User: The target is large ribosomal subunit protein uL18 from the Patescibacteria group, and the binder is a 65-residue minibinder.
Target sequence: MTTKMNKRINSQRRAKRNRAKLELEWTDRPRLSVFISNNHVYGQIIDDKKGVTLVSANDKEIEKTGGKNIEISQKVGELLGQKAKDKKINSVVFDRGAKRYHGRVKALAEGARKELSF
Starting binder sequence: SEEEEFRLRQMRTLFRLAREMQDAGASEGEMDRLAPRFMDAKPEDMERVAREVRARIAEIAAAAQ

Structure prediction before any mutation:
Amino acid sequence: MTTKMNKRINSQRRAKRNRAKLELEWTDRPRLSVFISNNHVYGQIIDDKKGVTLVSANDKEIEKTGGKNIEISQKVGELLGQKAKDKKINSVVFDRGAKRYHGRVKALAEGARKELSF
Amino acid sequence: SEEEEFRLRQMRTLFRLAREMQDAGASEGEMDRLAPRFMDAKPEDMERVAREVRARIAEIAAAAQ
Repeated sequence: MTTKMNKRINSQRRAKRNRAKLELEWTDRPRLSVFISNNHVYGQIIDDKKGVTLVSANDKEIEKTGGKNIEISQKVGELLGQKAKDKKINSVVFDRGAKRYHGRVKALAEGARKELSF
Repeated sequence: SEEEEFRLRQMRTLFRLAREMQDAGASEGEMDRLAPRFMDAKPEDMERVAREVRARIAEIAAAAQ
């Protein structure tokens, strides 16, 4: 690989990173972030520009009726979406972090989709 | 200056520390104990709890090396 080719590749990669950074900084959409452990499910919606959490919901706020972890996760997502709607938040960016989009992560997201677009 | 504002800041701190703990290689048991510890803490205890969690993160990271 020639020195000239390497400079072109690196310039293209830098441009992609800059565009992605600009799009992140340009968007006014809050970020829906999740924290899931074996026995707990937490969601928050963050304004990254201000560095604050706008709303949050977790499994302790869900009325315990003996439901499965998937059902509880969906209810947490639904509650998170309802709180967001009350604050006039209609659209978010979903941030699953390093987790795959399935199981409890998916359940929370699908619950939130009842009120939120993402 | 509302109680709600405190709870939202508490949640943001929890998420930050949880990411750090997961990145350090914490077990699922460690992750499971993190959230209740934060959510059950009173406002005056939050700095102490955060300091203790950061110390635990450092222990986990050192053990992974």
Every structure and binding effect discussed here is computed, not measured. First variant: E4W, L8V and A35N together. Binder Glu4 forms a salt bridge with target Lys87, Leu8 lies against target Thr53, Leu54 and Val55, and Ala35 touches target Tyr42. Could these swaps give the binder a tighter hold on the target?

Expert: No, a looser hold is predicted, so the starting design stays the current lead. The model finds no placement it trusts, so new contacts can't be read. Trp4 carries no charge to pair with Lys87, which may contribute, but three swaps came together and none can be singled out.

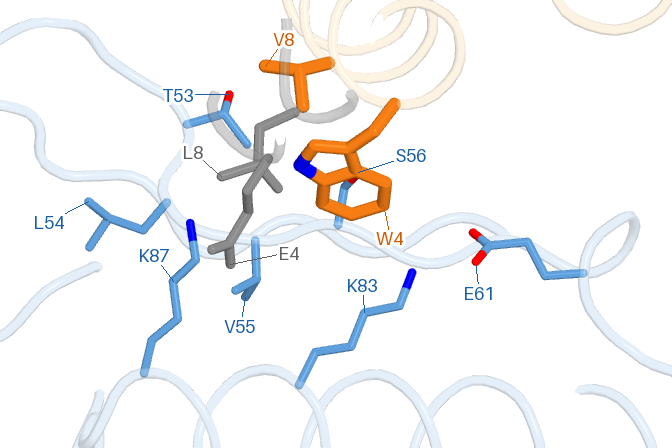
Close-up of E4W and L8V, with the old side chains gray, the new ones orange and target residues including Thr53, Leu54, Val55 and Lys87 blue. Dashes in these pictures mark polar contacts in a single prediction; the description keeps to bonds found in a majority of the models.

User: Next, R12Y, F15W and D40Q on that same lead. Binder Arg12 hydrogen-bonds to the backbone of target Gly51 and packs on Gly51 and Val52. Phe15 sits among target Ser33, Val34, Phe35, Tyr42, Gly43 and Gln44, and Asp40 pairs with target Lys60. Is the interaction likely to be reinforced?

Expert: No, it is likely left about as is, and the lead doesn't change. In the model the binder shifts. Tyr12 now reaches target Ile46 and Asp48, Trp15 keeps Phe35, Tyr42 and Gln44, and Gln40 has only a faint contact with Lys60. Binder Arg19 gains hydrogen bonds at target Ser33 and Val34, while Glu4 loses its salt bridge. Gains and losses may roughly cancel.

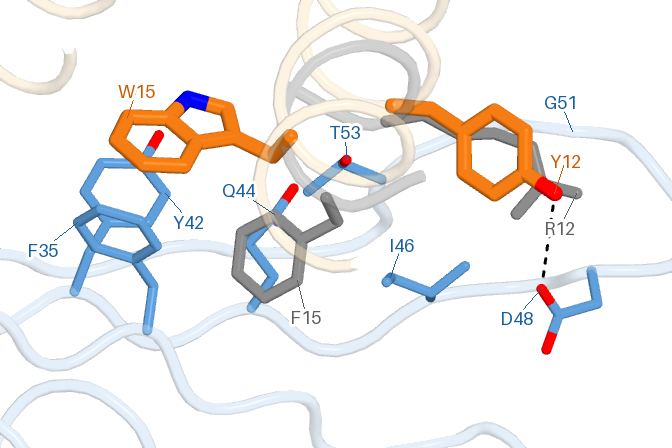
Close-up of R12Y and F15W, with the old binder laid onto the new pose and target residues including Phe35, Tyr42, Asp48 and Gly51 drawn.

User: What about D40E alone? Asp40 is the helix 2 residue that forms the salt bridge with target Lys60. Would a longer acid help or hurt the interaction?

Expert: Neither, really, by the prediction; the lead stays put. Glu40 makes only marginal contact with Lys60 in this model. The negative charge is kept, which may be why little changes.

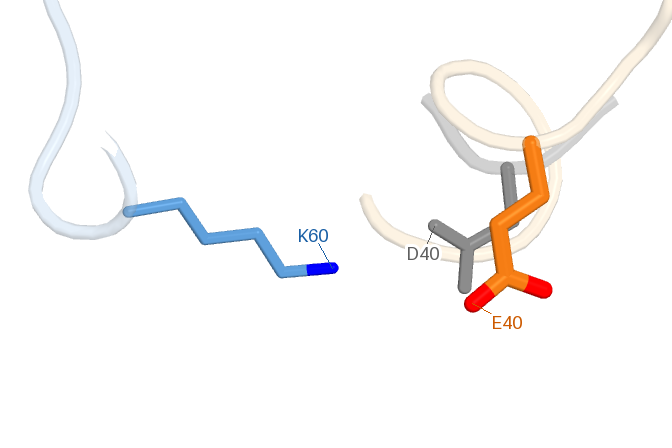
Close-up of D40E, with target Lys60 drawn.

User: Quick sanity check on L14Q: gain, loss, or wash? Leu14, in helix 1, rests on target Tyr42.

Expert: A predicted loss, and the lead is unchanged. The model can't settle on a reliable pose, so Gln14's contacts are unknown. A polar side chain probably suits the spot beside Tyr42's ring less well than a greasy one.

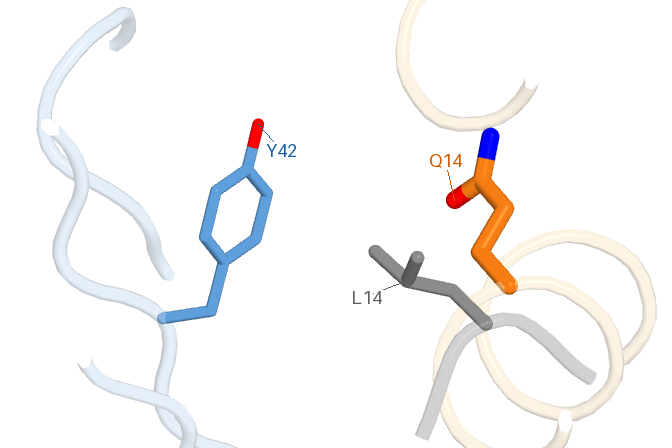
Close-up of L14Q, with the variant laid onto the earlier design's pose and target Tyr42 drawn.

User: Now a triple: F15I, D32S and A35R. Phe15 has the broad contact surface described earlier, and Ala35 touches target Tyr42. Asp32 hydrogen-bonds to target Ser37 and Asn39 and to the backbone of Asn38 and Asn39. Is this combination likely to strengthen binding?

Expert: No, it probably weakens it, according to the prediction, so nothing is carried forward. Again there is no dependable pose to read. Ile15 lacks the aromatic ring and Ser32 lacks the negative charge, either of which could matter, but the trio can't be untangled.

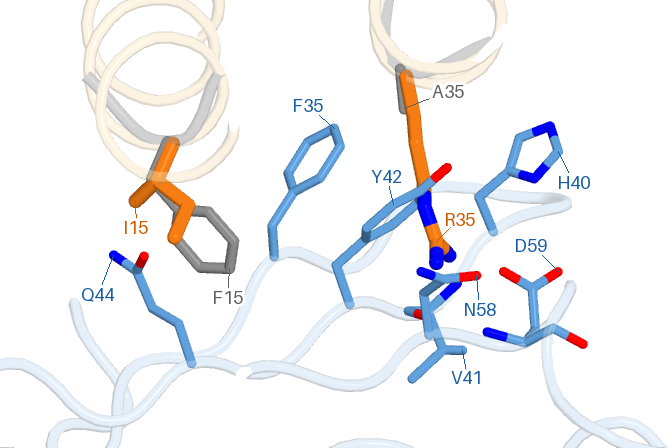
Close-up of F15I and A35R, with the variant laid onto the earlier design's pose and target residues including Phe35, Tyr42 and Gln44 drawn.

User: Could M31L give the binder a tighter hold? Met31, in helix 2, packs on target Phe35.

Expert: No, the hold is predicted to stay similar, and the lead remains the starting design. Leu31 only grazes target Phe35 and Ser37. Both side chains are hydrophobic, so the exchange is probably a mild one.

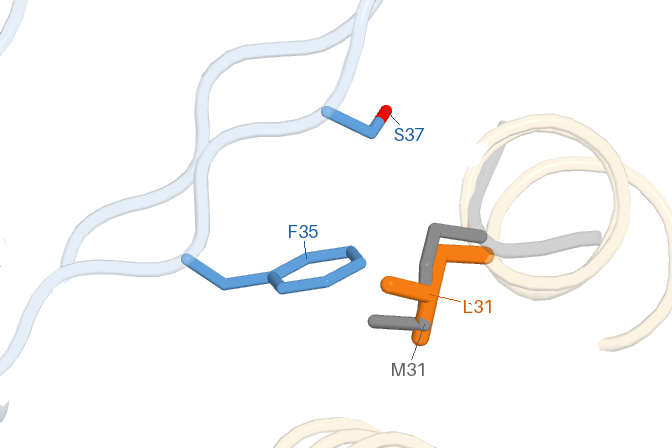
Close-up of M31L, with target Phe35 and Ser37 drawn.

User: Then L8T. Leu8 covers target Thr53, Leu54 and Val55. Is the interaction likely to be reinforced by a smaller, more polar residue there?

Expert: Yes, likely reinforced, by a clear margin in the prediction. L8T is carried forward. Thr8 itself touches only Thr53, and Arg12 drops its contact with Val52, while Leu14 now also reaches target Phe35. That tally doesn't plainly explain the gain, though a polar side chain may simply suit this site better than Leu.

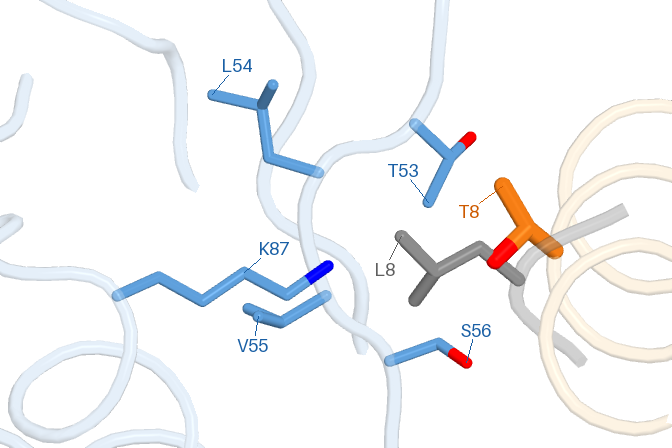
Close-up of L8T, with target residues including Thr53, Leu54 and Val55 drawn.

User: From the L8T lead, the next variant combines T8N, T13V and D40E. Thr8 touches target Thr53, Thr13 has no steady target contact, and Asp40 pairs with target Lys60. Would this help or hurt?

Expert: Help, and by a large predicted margin; all three swaps are carried forward. Asn8 packs on target Thr53 and Val55, and its side chain hydrogen-bonds to the backbone of Leu54 and Ser56 and to Ser56 itself. Glu40 keeps the salt bridge with Lys60, and Val13 still touches nothing steadily. The new hydrogen bonds are a plausible source of the gain, but T8N isn't tested alone.

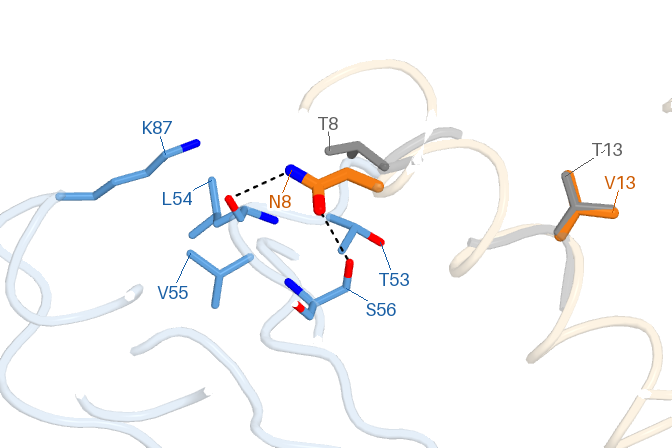
Close-up of T8N and T13V, with target residues including Thr53, Leu54, Val55 and Ser56 drawn.

User: Sanity check on S27D, E28D and F38H together: gain, loss, or wash? Glu28 packs on target Asn38 and hydrogen-bonds to its backbone. Ser27 and Phe38 have no steady target contact.

Expert: A predicted gain, plain rather than huge, and all three swaps join the lead. Asp28 still packs on Asn38 but loses the hydrogen bond, and Asp32 also gives up its bond to Asn38's backbone. Asp27 and His38 touch nothing steadily. The contacts therefore don't explain the improvement.

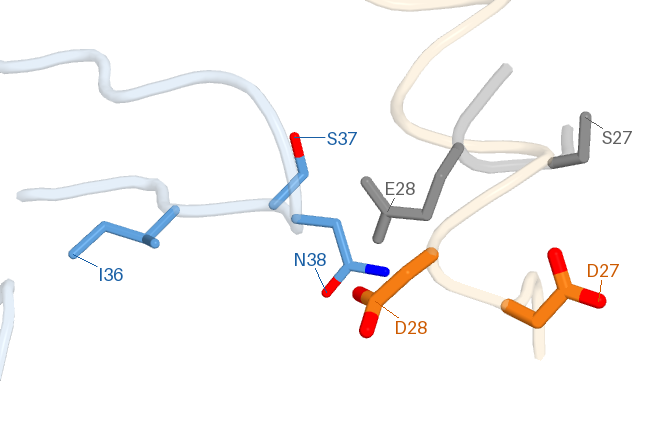
Close-up of S27D and E28D, with target Ile36, Ser37 and Asn38 drawn.

User: Now F15W by itself on this lead. Phe15 still nestles among target Ser33, Val34, Phe35, Tyr42, Gly43 and Gln44. Is it likely to strengthen binding?

Expert: No, it probably weakens it, and the predicted drop is large. The lead holds. No trustworthy pose emerges. Trp is bulkier than Phe, so it may not fit here; the earlier variant with Trp15 held level only alongside two other swaps and a shifted pose.

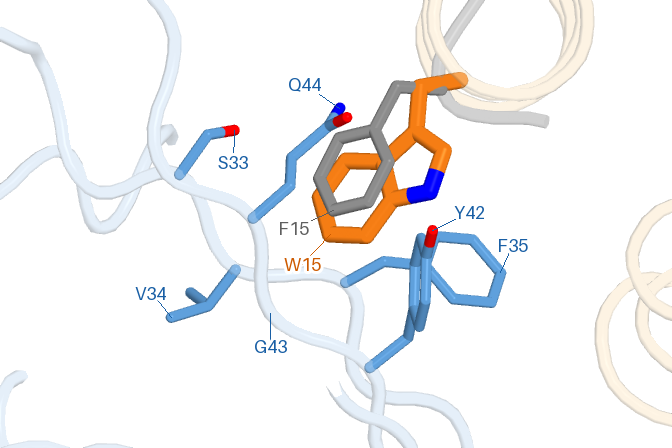
Close-up of F15W, with target Ser33, Val34, Phe35, Tyr42, Gly43 and Gln44 drawn.

User: Could F15W do better alongside R12S and M21L, giving a tighter hold? Arg12 hydrogen-bonds to the backbone of target Gly51 and packs on Gly51 and Val52, Phe15 is placed as before, and Met21 packs on target Phe35.

Expert: No, a much looser hold is predicted, and the lead is kept. The model gives no usable pose. F15W alone already predicts a large loss, so it probably contributes here; what R12S and M21L add remains unknown.

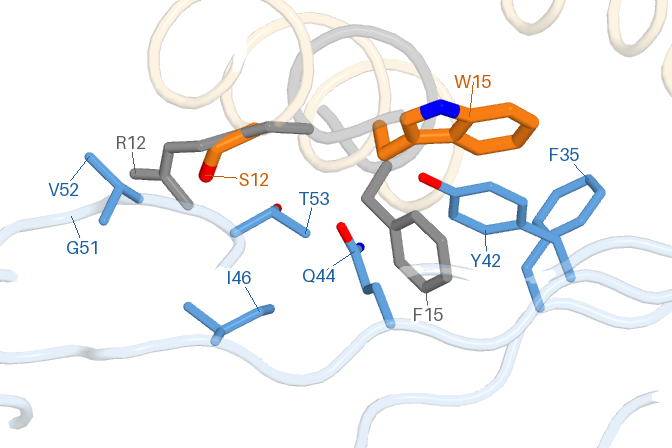
Close-up of R12S and F15W, with target residues including Phe35, Tyr42, Gly51 and Val52 drawn.

User: L14M is a gentler idea: one hydrophobic residue for another. Leu14 now packs on target Phe35 and Tyr42. Is the interaction likely to be reinforced?

Expert: No, likely undermined, and strongly so in the prediction. The lead stands. Met14 touches the same two residues. Elsewhere, Met21 loses Phe35, while Met11 gains target Gln44 and Asp32 gains a bond to Asn38's backbone. These modest changes don't account for so large a drop.

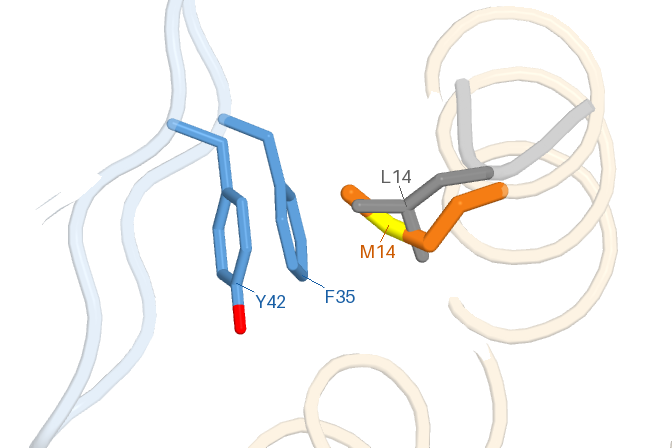
Close-up of L14M, with target Phe35 and Tyr42 drawn.

User: Would E4K, A24E and A35G together help or hurt? Glu4 pairs with target Lys87, Ala24 has no steady contact, and Ala35 packs on target Tyr42.

Expert: Hurt, by a wide predicted margin, so the lead is unchanged. The pose shifts: Lys4 and Glu24 have no steady target contact, Gly35 hydrogen-bonds to Tyr42 through its backbone, and Asn8 loses its packing on Thr53 and Val55 and its bond to Leu54's backbone. Lys4 would repel Lys87 rather than attract it, a likely factor, though the swaps aren't separated.

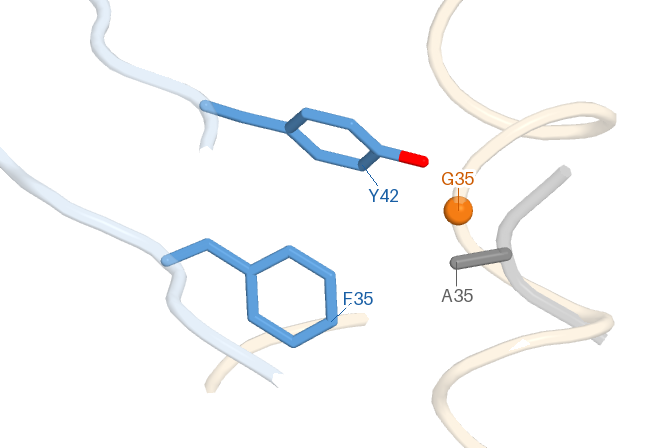
Close-up of A35G, with target Phe35 and Tyr42 drawn.

User: Gain, loss, or wash for E40P? Glu40 forms the helix 2 salt bridge with target Lys60.

Expert: Loss, and a large one by the prediction. The lead keeps Glu40. No reliable pose is available, but Pro has no charge to offer Lys60 and tends to disrupt helices, so either effect could be at work.

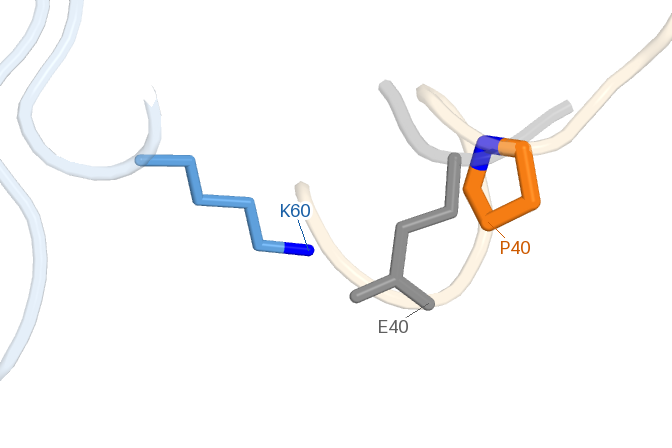
Close-up of E40P, with target Lys60 drawn.

User: Next come E4M, M31Q and D32E. Glu4 pairs with target Lys87 and Met31 packs on target Phe35. Asp32 packs on target Asn39 and hydrogen-bonds to Ser37, Asn39 and the backbone of Asn39. Is this likely to strengthen binding?

Expert: No, it probably weakens it, the prediction says, and the lead stays. Glu32 keeps those hydrogen bonds and adds one to Asn38's backbone. Met4, however, has no steady contact, Gln31 hardly meets Phe35, and two neighbouring contacts vanish: Asp28 with Asn38 and Pro36 with His40. The lost charge at position 4 may matter, but the swaps remain entangled.

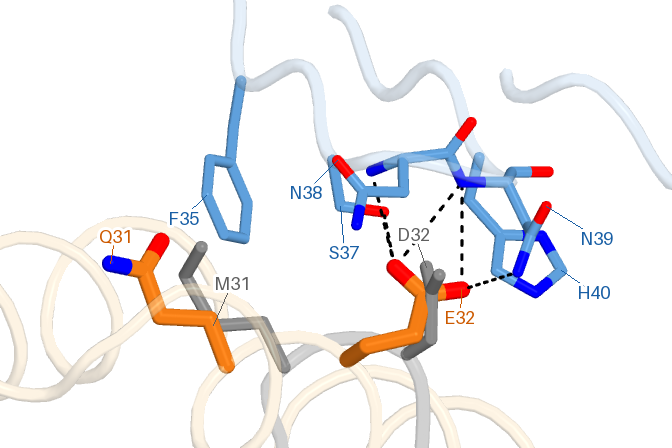
Close-up of M31Q and D32E, with target residues including Phe35, Ser37, Asn38 and Asn39 drawn.

User: Could E4Q, A35K and E40D give a tighter hold? Glu4 and Glu40 form salt bridges with target Lys87 and Lys60, and Ala35 packs on target Tyr42.

Expert: No, the predicted hold is far looser, and none of the three is kept. The pose is too uncertain to interpret. Gln4 can't form a salt bridge, whereas Asp40 keeps its charge, so position 4 or the long Lys35 looks more suspect, without proof.

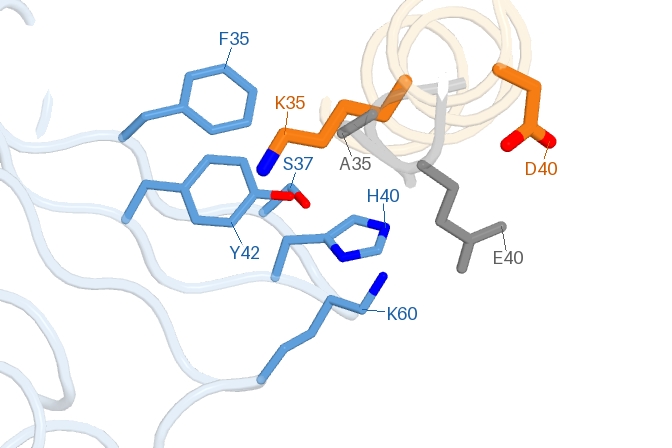
Close-up of A35K and E40D, with target residues including Tyr42 and Lys60 drawn.

User: What about N8D, F15Q and D32Y? Asn8 hydrogen-bonds around target Leu54 and Ser56, Phe15 fills its usual place, and Asp32 bonds to target Ser37 and Asn39. Is the interaction likely to be reinforced?

Expert: No, likely undermined, with a large predicted loss; the lead persists. The model offers no confident view of the new contacts. All three swaps alter positions rich in contacts, and Gln15 gives up an aromatic ring, but the blame can't be divided.

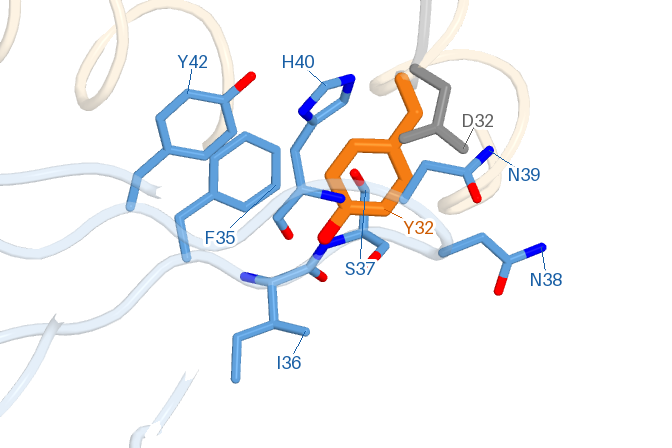
Close-up of D32Y, with the variant laid onto the earlier design's pose and target residues including Ser37, Asn38 and Asn39 drawn.

User: And D32N alone, which keeps the size but drops the charge? Asp32 has the same bonds to target Ser37 and Asn39. Would it help or hurt?

Expert: Hurt, and badly, in the prediction, so the lead isn't replaced. Asn32 bonds to Asn38's backbone and packs on Asn38, but the contacts with Ser37 and Asn39 are gone. Met21 also loses Phe35, and Asp28 loses Asn38. The missing negative charge is a likely reason.

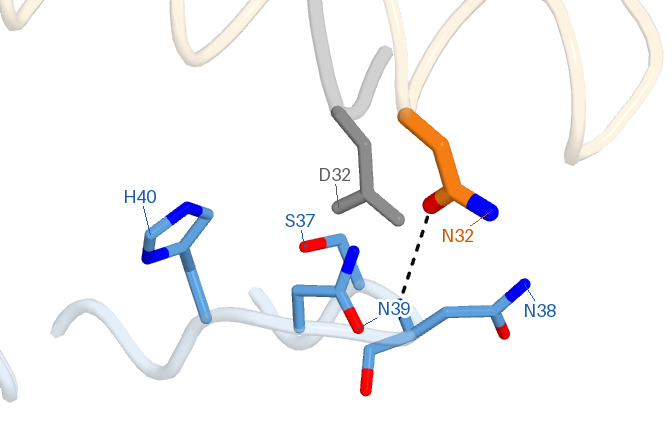
Close-up of D32N, with target Ser37, Asn38, Asn39 and His40 drawn.

User: Which design is best overall, and what does this target want from a binder?

Expert: The best is the lead that already held L8T, T8N, T13V and D40E, once S27D, E28D and F38H joined it. It is predicted to bind far better than the start.
Final binder sequence: SEEEEFRNRQMRVLFRLAREMQDAGADDGEMDRLAPRHMEAKPEDMERVAREVRARIAEIAAAAQ

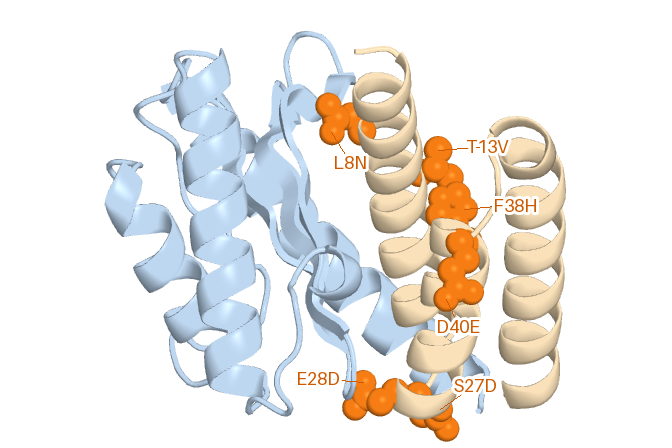
The whole final complex, with the target pale blue, the binder pale orange and the side chains that differ from the start shown as orange spheres.

The predictions favor a greasy centre with polar and charged contacts around it. At position 15, keep Phe against target Phe35 and Tyr42: Trp alone is predicted to be costly, and Ile and Gln appear only in losing combinations. At 14, keep Leu, since both Gln and Met lose on their own. Position 31 tolerates Leu in place of Met.

At position 8, facing target Thr53 to Ser56, a polar side chain is favored: Thr beats Leu alone, and Asn arrives with the largest gain, though in company. At 32, Asp is favored beside target Ser37 and Asn39, and losing its charge is predicted to hurt badly.

Acids suit the target's lysines. Position 40 accepts Asp or Glu near Lys60 in the original design, but not Pro in the later one. Glu4 faces Lys87, and its replacements never improve a variant, though none is tested alone. Small Ala35 beside Tyr42 is also best left in place, with the same caveat. The benefit of the swaps at 27, 28 and 38 remains unexplained by contacts.